Notebook of nanobody swaps at the TsaE surface

A phenylalanine sat where a helix of the target gave way to a loop, just ahead of a glycine, and the nanobody's third loop gathered around it. The target was TsaE, a bacterial protein that takes part in making a modified tRNA base. Beyond that phenylalanine lay a greasy stretch rich in proline, leucine and alanine. Both the structures and the outcomes here were computed, with each binding label resting on interface scores from predicted models; nothing was measured.

Target sequence: MSSITSTSAEETVAHGQTVAATLRRGDVLALSGELGAGKTHFVKGLAAGLGAPVSVTSPTFTLIHEYAGGRLPLYHFDFYRLDDADAALRIGLDEYLFGDGVCVIEWAEKFPALLPPHTRWLRFTHRDDGARVIEESPAP
Starting nanobody: QVQLQESGGGLVQAGGSLRLSCVASGRTFSNYSTVWFRQAPGKERKFVAAIADDITDYAESVKGRFTISRDNAKNTVHLQMNSLKPEDTAVYYCHSLNFGVRRAYWGKGTQVTVSS

Residues are numbered sequentially along each chain. The phenylalanine was the target's F98. In the starting model, the binder's L97, F99 and R102, all in CDR3, packed against it, and R102 also hydrogen-bonded to the backbone of target F98 and G99. F99 reached on to target L97, L115, P116 and P117. In CDR2, A52 and I55 lay against target A113, and S33 in CDR1 hydrogen-bonded to that residue's backbone. On the framework side, R45 formed a salt bridge with target D86. This design was the first template.

1. Step 1 made two CDR2 swaps, A to L at position 52 and D to N at position 53. The pair outperformed the template in silico and became the new template. A52 had packed on target A113 alone; L52 kept that contact and added P117. Residue 53 grazed P117 before and after. The larger nonpolar side chain probably suited this greasy patch, though the share owed to N53 was not separated.

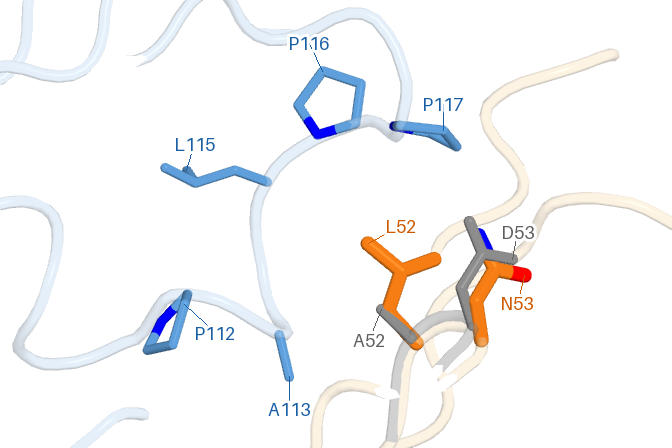
Close-up of A52L and D53N, with the old side chains in gray, the new ones in orange and target residues including A113 and P117 in blue. Each close-up shows one of several predicted models, with close polar atoms joined by dashes; the text goes by what most predictions agree on, which may be fewer bonds.

2. Step 2 combined D to N at position 57, in CDR2, with L to Y at position 97, in CDR3. Predicted affinity fell, and the template stayed. D57 had only skimmed target K110, F111 and P112, whereas N57 packed on F111 and A113 and hydrogen-bonded to the backbone of K110 and A113. Y97 still packed on D94 and F98, as L97 had. Away from the swaps, framework F37 lost its packing on D86. The richer contacts at position 57 do not explain the drop.

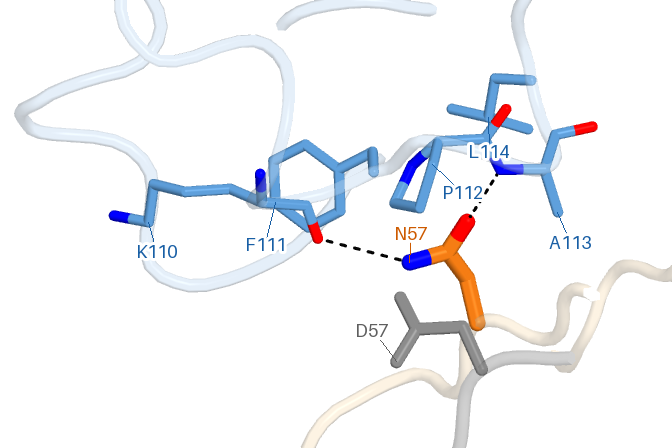
Close-up of D57N beside target K110, F111, P112 and A113.

3. Step 3 put F in place of L at position 52 and L in place of F at position 99. It underperformed heavily in silico, so the template was kept. L52 had packed on target A113 and P117, and F99 on F98, L115, P116 and P117. With both swaps, the model gave no placement worth trusting. One likely factor was the loss of the aromatic ring at position 99, but the two swaps were not told apart.

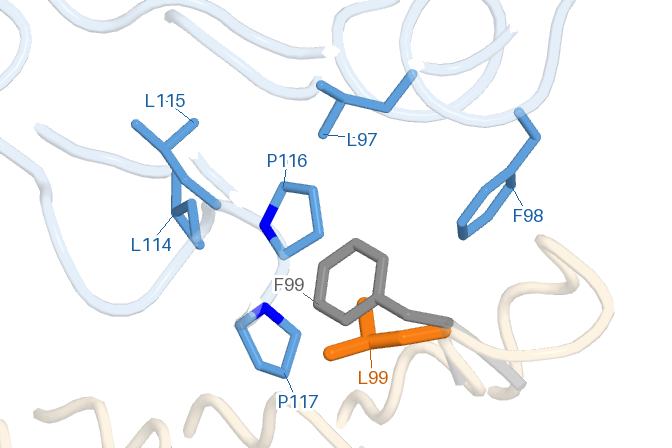
Close-up of F99L, the variant laid onto the earlier design's pose, near target F98, L115, P116 and P117.

4. Step 4 joined S to K at position 33, in CDR1, with R to I at position 102, in CDR3. The result was a large predicted loss, and the template did not change. S33 had hydrogen-bonded to the backbone of target A113. R102 had done the same with L97, F98 and G99 while packing on F98. No reliable pose came back for the pair. Isoleucine's side chain cannot hydrogen-bond, which may have cost the R102 anchor; what K33 contributed is unknown.

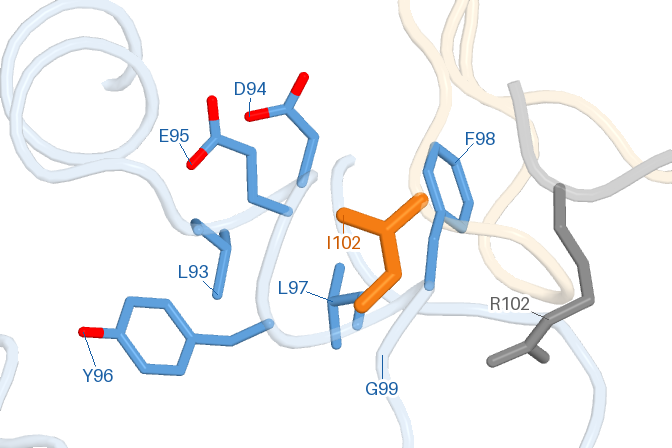
Close-up of R102I, the variant laid onto the earlier design's pose, near target L97, F98 and G99.

5. Step 5 tried D to P at position 57 together with F to I at position 99. Predicted affinity dropped sharply, leaving the template in place. D57 had made only light contact with target K110, F111 and P112, while F99 had packed broadly over F98, L115, P116 and P117. The variant's interface could not be modelled with confidence. Isoleucine is greasy but not aromatic, a plausible weakness here, with P57 as a second suspect.

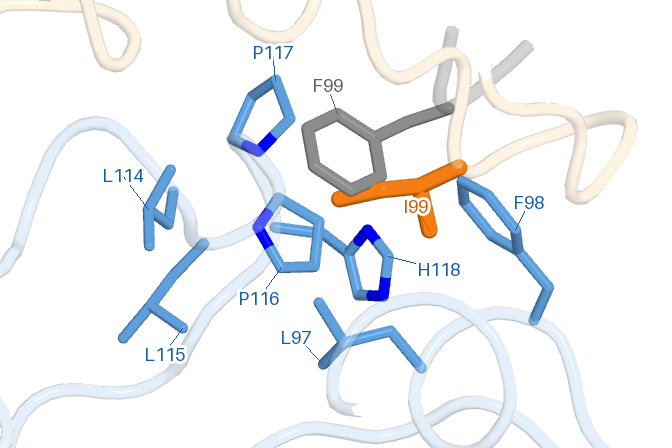
Close-up of F99I, the variant laid onto the earlier design's pose, near target F98, L115, P116 and P117.

6. Step 6 changed I to W at position 55 and D to I at position 57, both in CDR2. It fell far short of the template in silico and was dropped. I55 had packed on target P112 and A113, next to the light touch of D57 on K110, F111 and P112. The prediction no longer held a dependable arrangement. Tryptophan may have been too bulky for the spot isoleucine filled, though the lost acid at position 57 could equally have mattered.

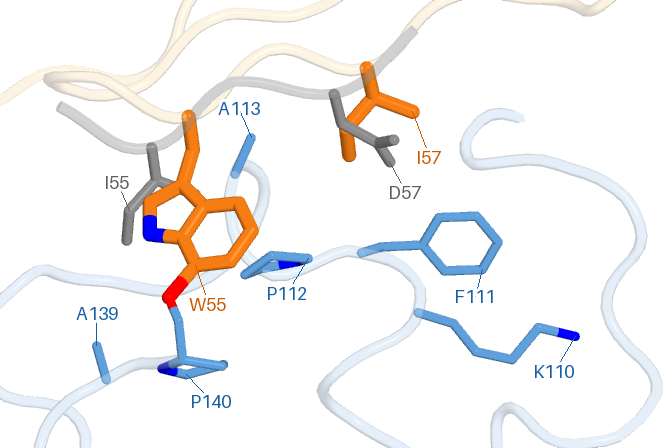
Close-up of I55W and D57I beside target K110, F111, P112 and A113.

7. Step 7 altered neighbors in CDR3, N to L at position 98 and F to G at position 99. The predicted loss was large, and the template carried on. N98 had merely brushed target F98, but F99 had covered F98, L115, P116 and P117. The new model offered no believable pose. Glycine has no side chain with which to cover that surface, the likelier reason, although L98 was not tested by itself.

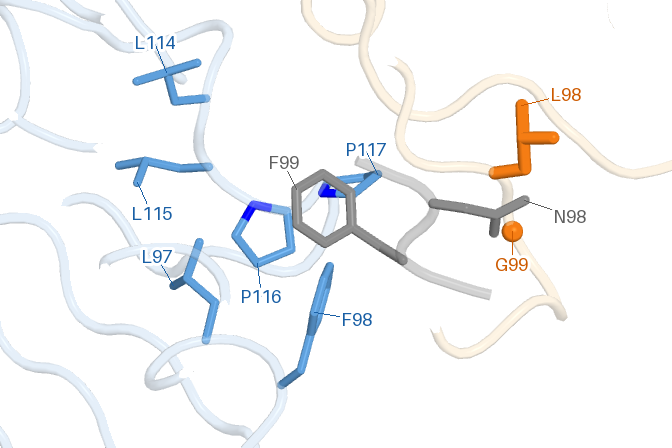
Close-up of N98L and F99G, the variant laid onto the earlier design's pose, near target F98, L115, P116 and P117.

8. Step 8 paired S to G at position 33 with L to F at position 52. Predicted affinity decreased greatly, so the template remained. S33 had held the backbone of target A113 through a hydrogen bond, and L52 had packed on A113 and P117. Neither contact could be placed confidently afterward. Glycine has no side chain to make that hydrogen bond, which probably hurt; F52 may have added to the trouble.

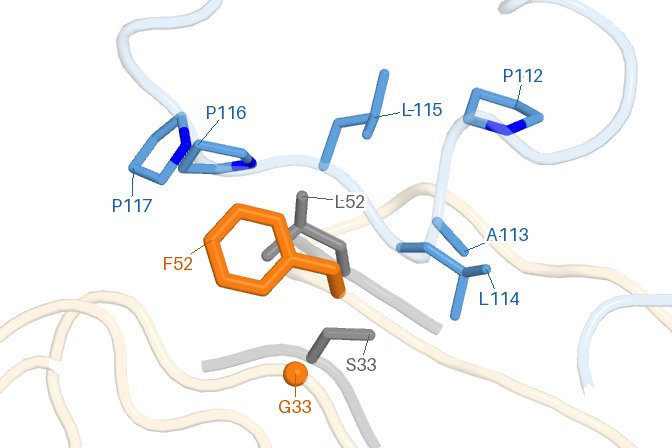
Close-up of S33G and L52F beside target A113, L115 and P117.

9. Step 9 brought in Y for L at position 52 and P for R at position 103, the latter in CDR3. The pair did far worse in silico, and the template was unchanged. L52 had packed on target A113 and P117, while R103 had scarcely met F98. The variant yielded no pose to rely on. A bulky, partly polar ring may have fitted the site of L52 poorly, but the swap at position 103 leaves that open.

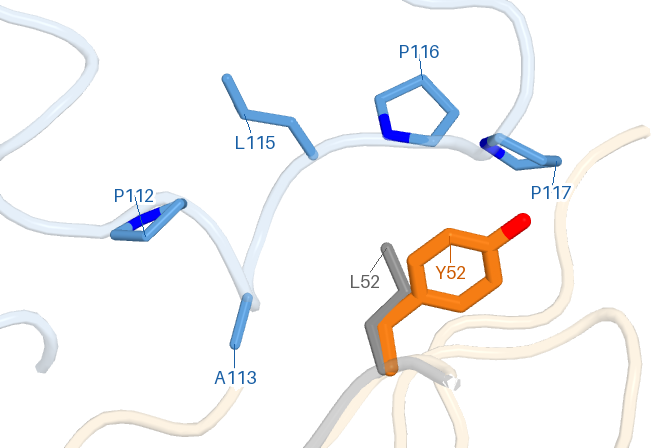
Close-up of L52Y beside target A113, L115, P116 and P117.

10. Step 10 set A to V at position 50, in CDR2, alongside F to M at position 99. This was another large predicted loss, and the template stood. A50 had only touched the edge of target A113; F99 had packed on F98, L115, P116 and P117. Confidence in the modelled interface was gone. Methionine is long and nonpolar but has no ring, which may be why it could not stand in for phenylalanine, if V50 was not to blame.

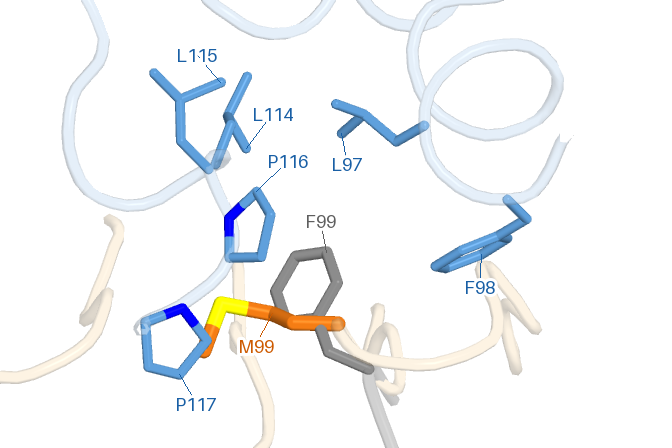
Close-up of F99M, the variant laid onto the earlier design's pose, near target F98, L115, P116 and P117.

11. Step 11 exchanged N for S at position 98 and F for Y at position 99. It underperformed in silico, by less than the collapses before it, and the template was retained. S98 grazed target F98 just as N98 had. Y99 still packed on F98, P116 and P117 but lost L115. The hydroxyl on tyrosine's ring perhaps sat less well in nonpolar surroundings, though S98 may share the cost.

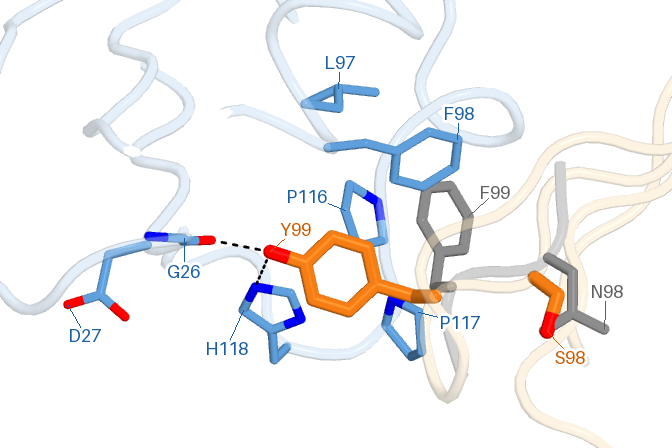
Close-up of N98S and F99Y beside target F98, P116 and P117.

12. Step 12 replaced S with L at position 33 and I with L at position 51, in CDR2. Predicted affinity fell steeply, and the template was left alone. S33 had hydrogen-bonded to the backbone of target A113, which I51 barely reached. The swapped design had no credible placement. Leucine's side chain cannot form that hydrogen bond, a probable cause, while L51 was a milder change between greasy residues of equal size.

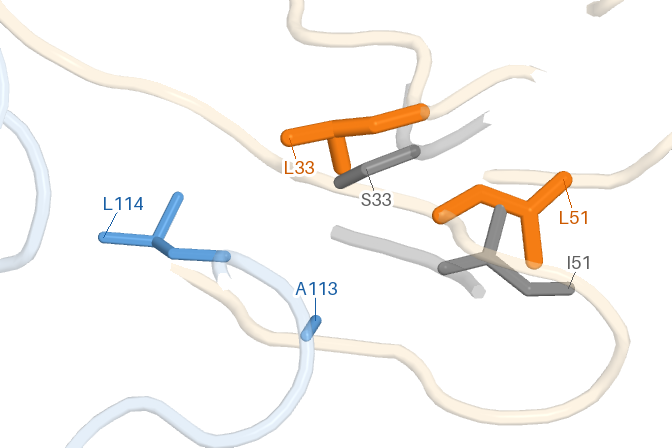
Close-up of S33L and I51L beside target A113 and L114.

13. Step 13 was a single swap, R to V at position 102. It brought a large predicted loss by itself, and the template was kept. R102 had packed on target F98 and hydrogen-bonded to the backbone of L97, F98 and G99. With V102, no trustworthy pose survived. Valine is small, and its side chain has neither charge nor hydrogen-bonding ability, so losing the polar anchor is the natural inference.

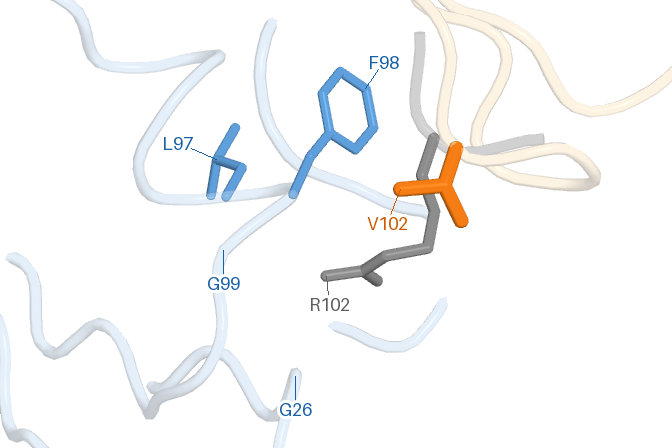
Close-up of R102V beside target L97, F98 and G99.

14. Step 14 was also a single swap, F to K at position 99. The variant trailed the template badly in silico and was not carried forward. F99 had packed on target F98, L115, P116 and P117; K99 left the model without a settled interface. A charged, ringless side chain was presumably a poor match for such a nonpolar surface.

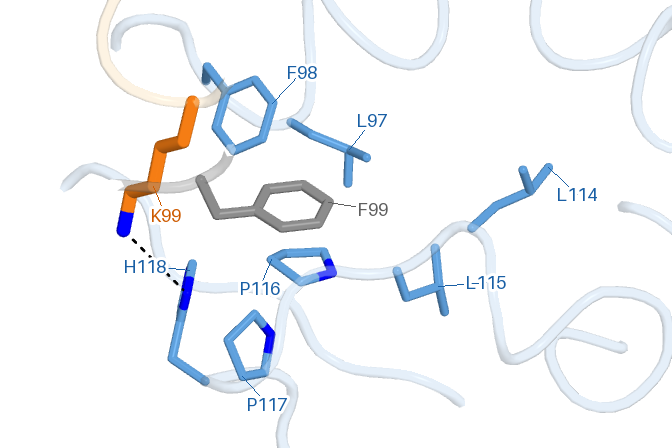
Close-up of F99K beside target F98, L115, P116 and P117.

15. Step 15 coupled N to D at position 98 with F to W at position 99. Predicted affinity rose, and the pair entered the template. D98 went on brushing target F98, as N98 had. W99 kept the packing on F98, L115, P116 and P117 and added L97 and L114. Elsewhere, D57 now packed on F111. The larger aromatic surface of tryptophan probably helped, but D98 came with it and was not tested separately.

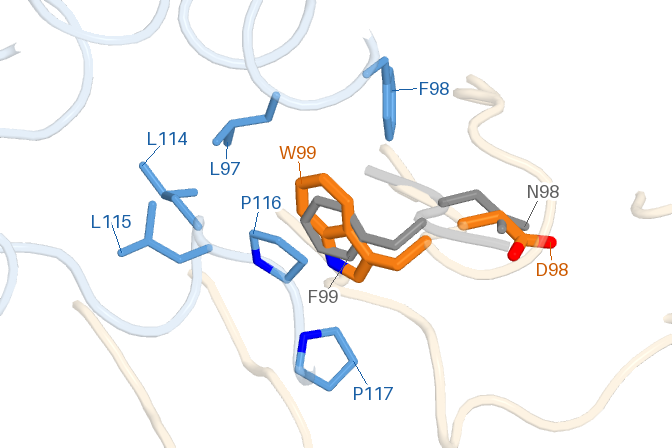
Close-up of N98D and F99W beside target L97, F98, L114, L115, P116 and P117.

16. Step 16 teamed S to L at position 33 with D to H at position 57. A large predicted loss followed, and the template held. S33 had hydrogen-bonded to the backbone of target A113. In this template D57 did so too, while packing on F111, P112 and A113. The variant could not be posed with confidence. L33 again lacked a hydroxyl, and H57 lacked the acid's negative charge; either may have contributed.

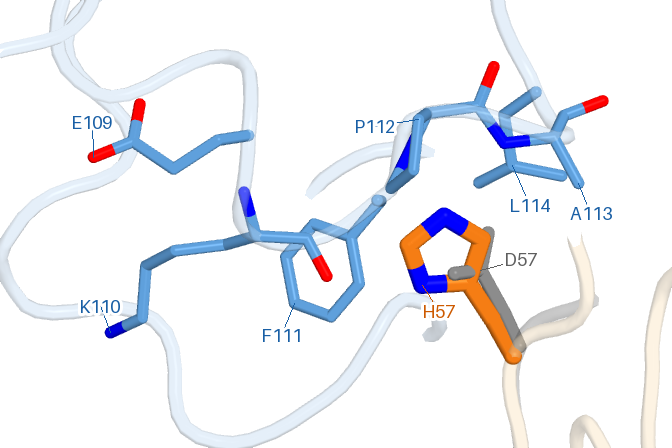
Close-up of D57H, the variant laid onto the earlier design's pose, near target K110, F111, P112 and A113.

17. Step 17 made one swap, S to T at position 33. It gave a predicted gain and was taken into the template. T33 kept the hydrogen bond to the backbone of target A113, while W99 lost its packing on L114. The contacts do not account for the improvement. Threonine retains the hydroxyl and adds a little nonpolar bulk, which may have helped.

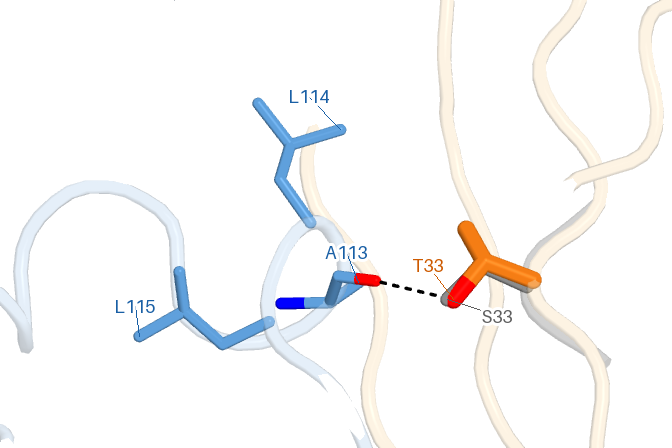
Close-up of S33T beside target A113, L114 and L115.

The overall best was therefore the design from step 17, carrying L52, N53, D98, W99 and T33. It far outperformed the starting design in silico, with a confidently predicted interface.

Final nanobody: QVQLQESGGGLVQAGGSLRLSCVASGRTFSNYTTVWFRQAPGKERKFVAAILNDITDYAESVKGRFTISRDNAKNTVHLQMNSLKPEDTAVYYCHSLDWGVRRAYWGKGTQVTVSS

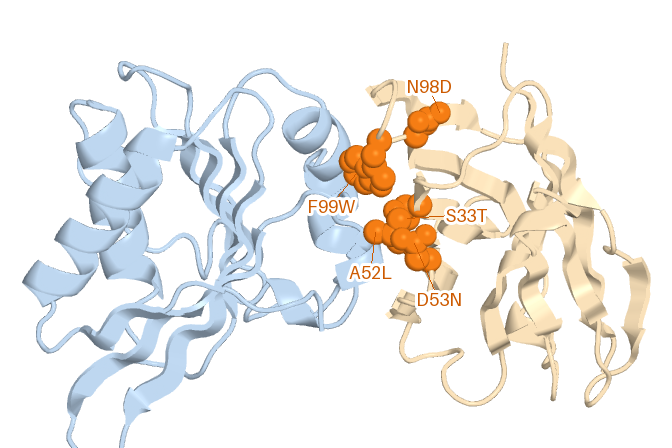
The whole final complex, target in pale blue and binder in pale orange, with the side chains that differ from the start shown as orange spheres.

The predictions favor a binder that covers this target's greasy surface with well-matched nonpolar side chains and pins its edges with hydrogen bonds. Position 99 carried much of the interface, over target F98, L115, P116 and P117. It favored a broad aromatic: W did best, though alongside D98, F served well, and Y came with a loss. Ringless L, I, G and M all failed in company, and K failed alone, so a charged lysine there is best avoided. Position 102 wanted R, which packed on F98 and hydrogen-bonded to nearby backbone; V alone was enough to undo the prediction.

Position 33 favored a small side chain with a hydroxyl to hold the backbone of target A113. T improved on S by itself, while K, G and L failed only in pairs. Position 52 favored L against A113 and P117; the aromatics F and Y fared badly there, always with a partner swap. I55 and D57 are sensibly kept beside F111, P112 and A113, with less certainty, since their replacements were never tested alone. Positive charge near target R90 also deserves care, because the binder's K46 already sits close to it.